The binder covers a mostly helical surface of a DUF4406 domain-containing protein from Porphyromonas levii. Tryptophan, isoleucine, leucine and valine side chains lie there among glutamates, a glutamine and an arginine, and neighbouring loops complete the site.

Target sequence: MNALKQKIYISGPITGLPEEKVRYDFHEAENRLRRLFPTYELVNPLHNVLPFDAPWEEHIEADLRIMEECNAVYFMDGWENSLGCQVEHARAVELLIDRYYQSPIKQKSHEKTIQ

The starting design is an arginine-rich minibinder of 66 residues with two helices: RRRRRRRRRRRGRRRARFSRAFRELARAFNERNKHHRGDDSRSRERRNRSNRPIALEALRALRRLA

Computed backbone of the complex, before any changes:
């Protein structure tokens, strides 16, 4: 099947946070990505996600399958404190998927930062 | 009296062991991160580096379930 649109997956902290904060942060990320990547389809795991308190391994297993089909991943602030985000980051590195970050980190030219 | 075999429980026990392994990895992850302070770029880089080994182990465990 020929893909007409690039996909960008949103990776951000979910587990252990208040639901309203998570919804707000992901909504802000969507708004930002619509401006920065206007031709991309946004893939937000919150839209297809199991209940907030569902088993962690079920969430990450399903989310990884979705992320692996995307062309890029956007890492929200706080991703370093989330095991799910760290797992997604490690997998994206293995697959050489483009990685973008909400806040700049000190890194080599191989990774990109978006504010 | 019919002796019950443990065949059905072997599959449930294997899945319970994987679930316990994930919960233990999540616990270890949270222990490492509960002492991190600040949100500057140096602190975030240090957290990323210290969390990567646990994340790789978790990723490896997920792939064994697939």
């Amino acid at each position: 099947m020929n893909a007409l649109k690039q996909k960008i997956y949103i990776s951000g902290p979910i587990t252990g946070l208040p639901e309203e904060k998570v919804r707000y942060d992901f909504h802000e990320a969507e708004n930002r990505l619509r401006r920065l990547f206007p031709t991309y389809e946004l893939v937000n795991p919150l839209h297809n996600v199991l209940p907030f308190d569902a088993p962690w391994e079920e969430h990450i297993e399903a989310d990884l399958r979705i992320m692996e089909e995307c062309n890029a991943v956007y890492f929200m602030d706080g991703w370093e404190n989330s095991l799910g985000c760290q797992v997604e980051h490690a997998r994206a590195v293995e697959l050489l998927i483009d990685r973008y970050y909400q806040s700049p980190i000190k890194q080599k030219s191989h990774e990109k930062t978006i504010q | 009296r019919r002796r019950r075999r443990r065949r059905r429980r072997r599959r449930g026990r294997r899945r319970a062991r994987f679930s316990r392994a994930f919960r233990e990895l999540a616990r270890a992850f949270n222990e490492r991160n509960k002492h991190h302070r600040g949100d500057d770029s140096r602190s975030r880089e240090r957290r990323n580096r210290s969390n990567r080994p646990i994340a790789l182990e978790a990723l490896r465990a997920l792939r064994r379930l697939a």

All structures and outcomes are computed rather than measured, with the effect of each substitution inferred from a prediction of the complex. Each step modifies the template, meaning the best design so far, and substitutions always refer to the binder.

## Step 1: L59H/R63V

L59H/R63V gives a predicted loss. The second helix trades a leucine for a more polar histidine and an arginine for a small hydrophobe. Neither design is placed reliably on the target, so contacts cannot explain the result.

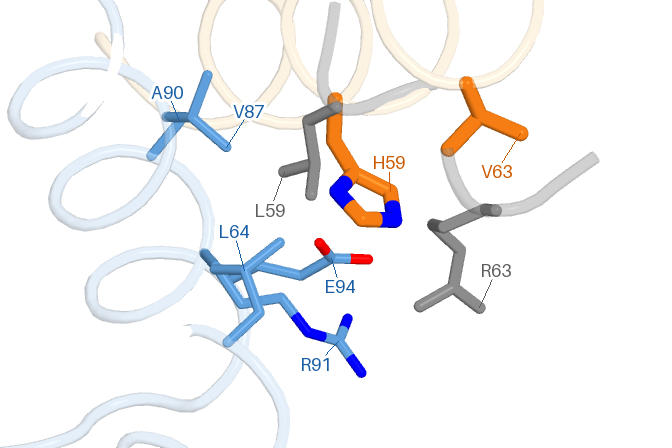
L59H/R63V near target Val87, Ala90, Arg91 and Glu94, with old side chains gray, new ones orange and target residues blue. Here and below, any dashes link polar atoms that lie close in one sampled model; some don't hold up in repeat predictions, and the text doesn't count them.

## Step 2: N33Q

N33Q comes out behind the starting design in the prediction. It lengthens an amide side chain in the first helix by one methylene. The binding mode remains uncertain, as does the cause of the loss.

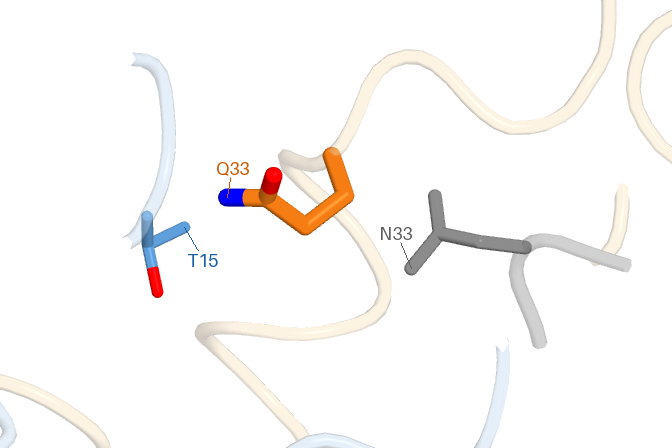
N33Q with target Thr15, the old binder superposed on the new pose.

## Step 3: N33Y/H36Y/L59K

N33Y/H36Y/L59K is predicted to weaken binding. Tyrosines enter the first helix and the connecting loop, and a charge replaces leucine in the second helix. No dependable pose emerges to show which change matters.

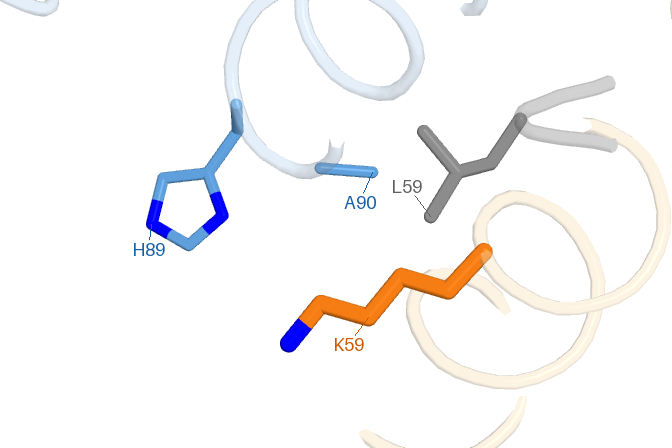
L59K with target His89 and Ala90, the old binder superposed on the new pose.

## Step 4: N33V/R44Y/R52H

A predicted loss follows from N33V/R44Y/R52H. The first helix acquires a β-branched valine and the second gives up two positive charges, but the interface is still too poorly defined to interpret.

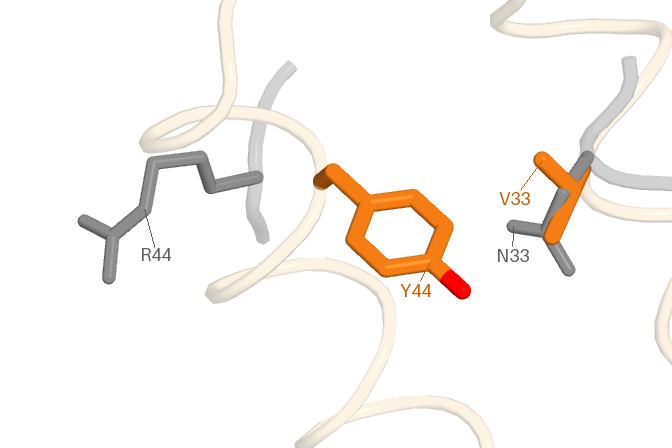
R44Y and N33V, the old binder superposed on the new pose.

## Step 5: F22G/L59D

F22G/L59D is predicted to destabilize the complex. Each helix loses a large hydrophobic side chain, and glycine and aspartate are both poor helix formers. Either effect could contribute, although no reliable contacts are available to tell. The starting design remains the template.

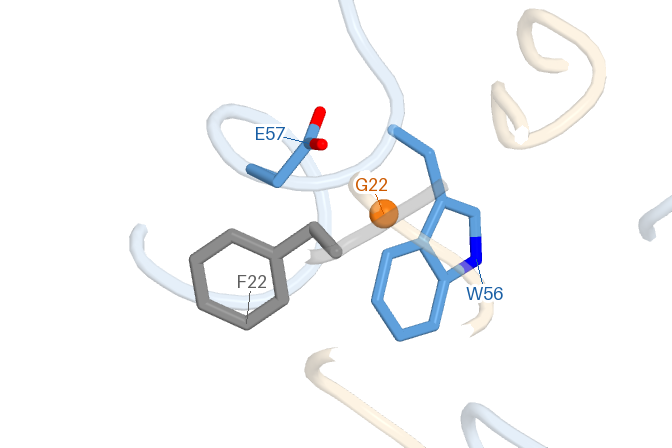
F22G beside target Trp56 and Glu57.

## Step 6: A26Q

A26Q produces a large predicted gain and is carried forward. The binder now adopts a well-defined pose, with Gln26 in its first helix resting against target Leu83. Glutamine reaches farther than alanine, so its methylenes may cover the leucine while its amide stays solvated. The gain belongs to this substitution, though that contact may be only part of the reason.

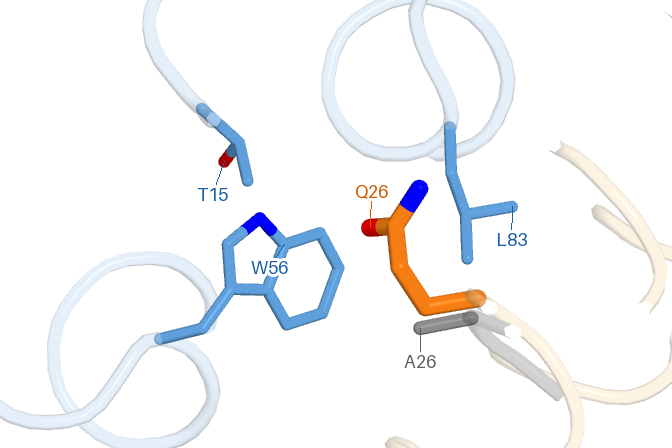
A26Q with target Thr15, Trp56 and Leu83.

## Step 7: F22L/R44L/A58S

F22L/R44L/A58S falls far behind the new template in the prediction, and the pose becomes uncertain. In the template, binder Phe22 lies against target Trp56, Glu57 and Ile60. Binder Arg44 forms a salt bridge with target Glu80, contacts Ile105 and hydrogen-bonds to the Ser103 backbone, while binder Ala58 only grazes target Val87. Leucine supplies neither an aromatic face nor polar bonds, which probably accounts for much of the loss.

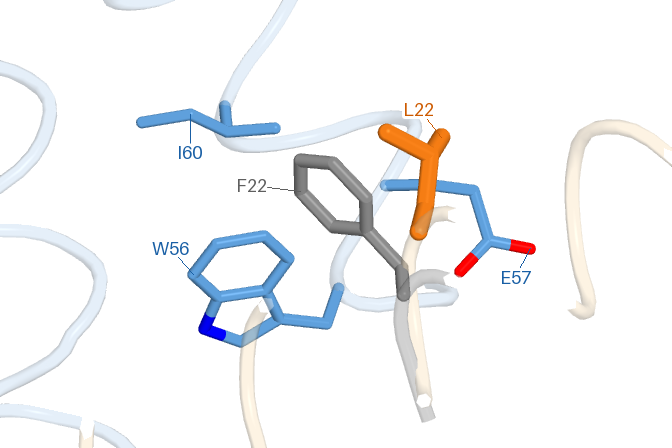
F22L with target Trp56, Glu57 and Ile60, the variant superposed on the template's pose.

## Step 8: S41G/N51A

S41G/N51A is predicted to weaken binding greatly, leaving no trustworthy placement. Binder Ser41 had brushed target Ile105 and Lys106, and binder Asn51 had contacted target Gln86 and hydrogen-bonded to the Glu80 backbone. Alanine cannot make that bond, and glycine may loosen the second helix, but this step does not separate their effects.

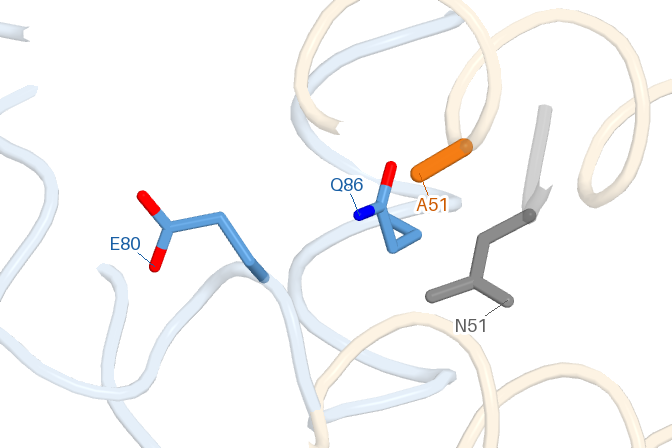
N51A with target Glu80 and Gln86, the variant superposed on the template's pose.

## Step 9: F18E/E45Q/R52Y

With F18E/E45Q/R52Y, the predicted loss is large. Binder positions 18 and 45 lose their respective contacts with target Glu57 and Ile105, and binder Phe22 comes away from target Ile60. Binder Tyr52, unlike the arginine it replaces, reaches target Ala90 but does not compensate. Repulsion between the new Glu18 and target Glu57 is one plausible cause.

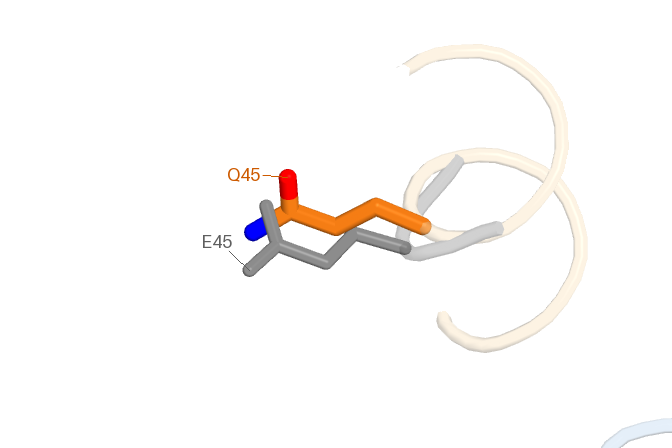
E45Q, the old binder superposed on the new pose.

## Step 10: E24R/R63D

E24R/R63D is predicted to stabilize the complex, and both substitutions enter the template. Binder Arg63 had paired with target Glu94 but also sat near the positive charge of target Arg91. Asp63 instead forms a salt bridge with Arg91. Turning that repulsion into attraction is the likeliest explanation, although position 24, which has no lasting target contact in either form, may contribute indirectly.

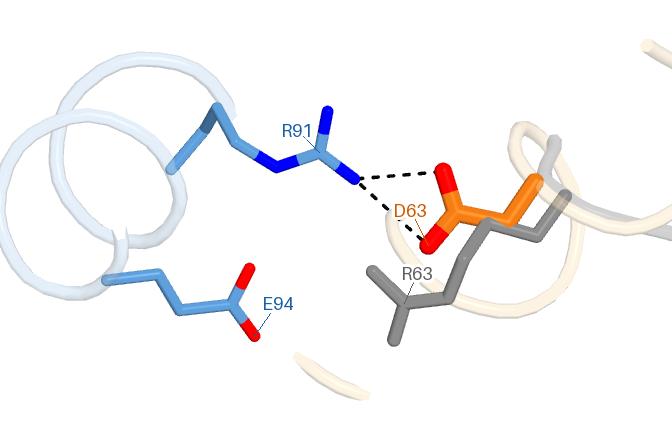
R63D with target Arg91 and Glu94.

## Step 11: N33Q/L65F

N33Q/L65F leaves predicted binding essentially unchanged, and the template is retained. Binder Gln33 skims target Glu80 as well as Asn81, which the asparagine already grazed. Binder Phe65 meets target Glu61 more fully than leucine did. These apparently peripheral contacts seem to add little.

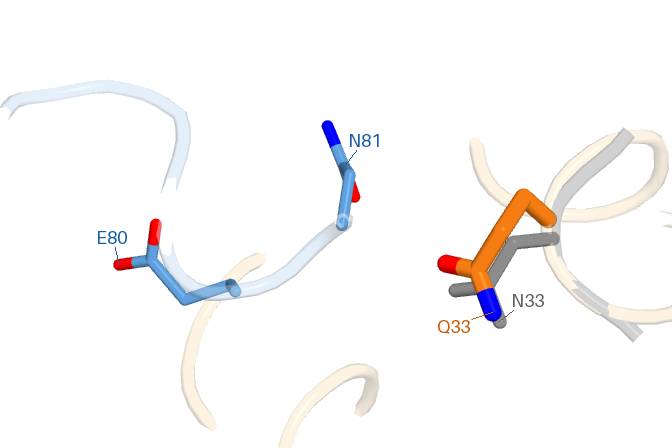
N33Q with target Glu80 and Asn81.

## Step 12: E45P/L56M/L59M

E45P/L56M/L59M is predicted to destabilize the complex severely, and the pose is no longer dependable. In the template, binder Glu45 rests on target Ile105, binder Leu56 lightly touches target Ala90, and binder Leu59 covers target Val87, Ala90 and Arg91. Proline probably disrupts the helix that carries these contacts, and the flexible methionines may also fit less well.

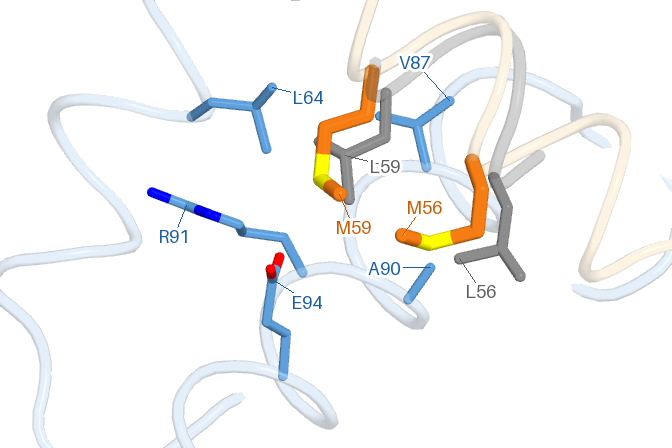
L59M and L56M with target Leu64, Val87, Ala90, Arg91 and Glu94.

## Step 13: F18D/L25D/R44K

F18D/L25D/R44K comes out far behind in the prediction, with no settled binding mode. Aspartates replace binder Phe18, which lay against target Glu57, and binder Leu25, at the edge of target Leu83. Negative charge is likely to suit neither setting. Lys44 keeps its charge but may not span target Glu80 and the Ser103 backbone as arginine's broader guanidinium group does.

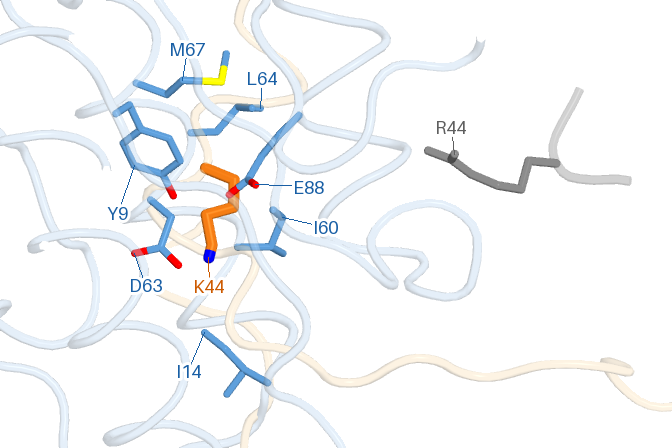
R44K with target residues including Tyr9, Ile60, Leu64 and Glu88, the variant superposed on the template's pose.

## Step 14: L25W/L62K

For L25W/L62K, the prediction shows a large loss and an unresolved pose. Binder Leu25 had only marginal contact with target Leu83, and tryptophan may be too bulky there. Binder Leu62 had nestled against target Ile60 and Glu61. Lysine could in principle pair with that glutamate, but is probably a poor partner for the isoleucine.

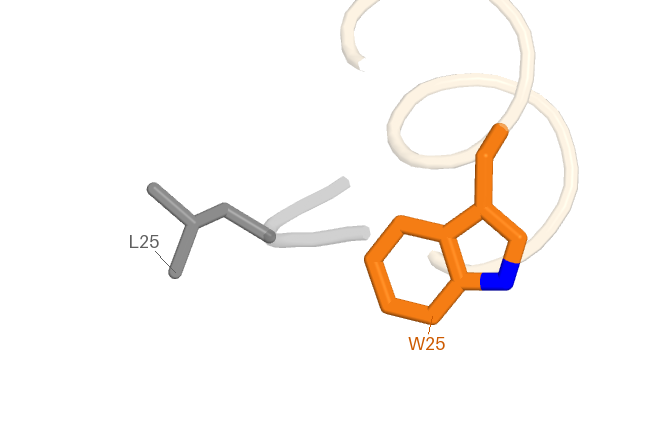
L25W, the variant superposed on the template's pose.

## Step 15: R11T/H36I/N51A

R11T/H36I/N51A is predicted to strengthen binding and becomes the template. Binder position 11 makes no persistent target contact before or after, and Ile36 in the loop drops histidine's faint contact with target Asn81. Binder Ala51 stays against target Gln86 but loses the hydrogen bond to the Glu80 backbone.

These contacts do not explain the gain, although alanine's preference for helices may help. The hydrogen bond is evidently dispensable here, which points to S41G as the likelier problem in step 8, though the surrounding sequences differ.

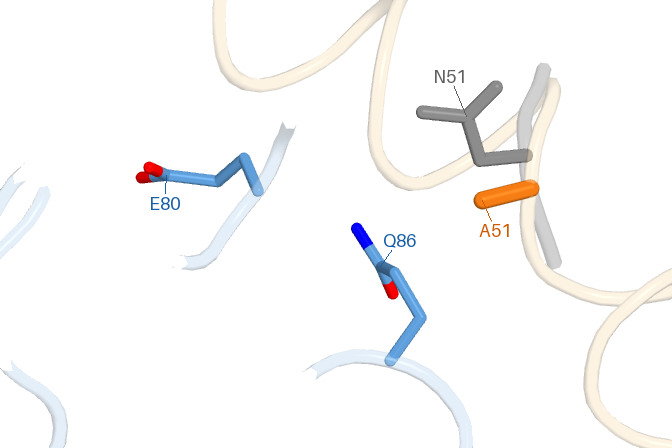
N51A with target Glu80 and Gln86.

## Step 16: E45K/A51V

E45K/A51V comes out level with the template in the prediction and is not kept. Binder Lys45 still contacts target Ile105 and binder Val51 still contacts target Gln86, while binder Asn48 loses its packing against target Trp79. Tolerance of the charge reversal suggests that position 45 contributes mainly through the aliphatic part of its side chain.

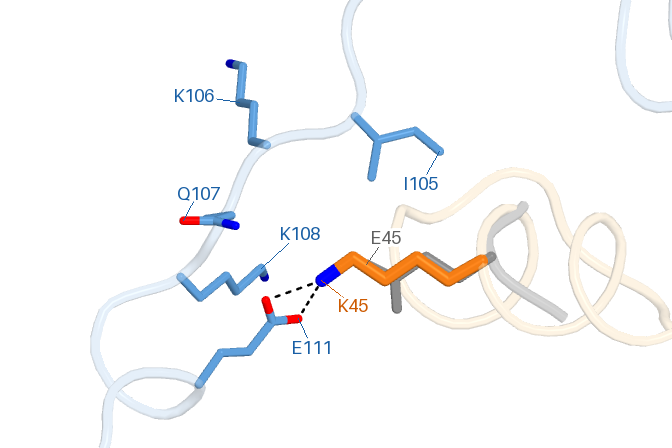
E45K with target Ile105, Lys106, Gln107, Lys108 and Glu111.

## The best design and what the predictions favor

The best design is that of step 15, which carries R11T/E24R/A26Q/H36I/N51A/R63D. It comes out far ahead of the start in the prediction and has a confidently modelled interface.

Final sequence: RRRRRRRRRRTGRRRARFSRAFRRLQRAFNERNKHIRGDDSRSRERRNRSARPIALEALRALDRLA

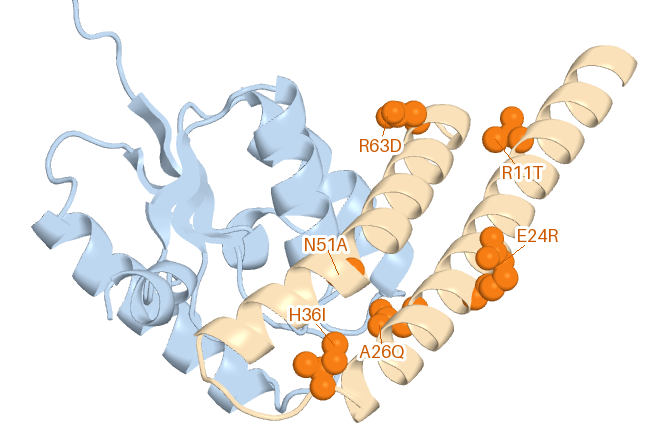
The final complex, with the target pale blue, the binder pale orange and side chains that differ from the start as orange spheres.

On the binder's first helix, the predictions favor glutamine over alanine at position 26, against target Leu83, the only gain traced to a single substitution. Aromatic rings flank it, with Phe22 on target Trp56, Glu57, Ile60 and Leu83, and Phe29 on the target surface from Asn81 to Gln86. Binder Phe18 and Ser19 meet target Glu57, while binder Arg15 and Arg23 pair with target Glu61 and Glu57, respectively.

On the second helix, they favor Arg44 for target Glu80 and the Ser103 backbone, leucine at 59 for target Val87 and Ala90, leucine at 62 for target Ile60, and an acid at 63 opposite target Arg91. Binder Asn48 hydrogen-bonds to target Gln86, against which a small nonpolar residue at 51 suffices. Position 45 appears to accept a long side chain of either charge. The roles of positions 15, 19, 23, 29 and 48 rest on modelled contacts alone.

The predictions argue against glycine or proline in the helices, acids near target Glu57, replacement of binder Phe22 or Arg44, bulk or charge at 25, and lysine at 62. Each of these cautions is inferred from steps that combine several substitutions.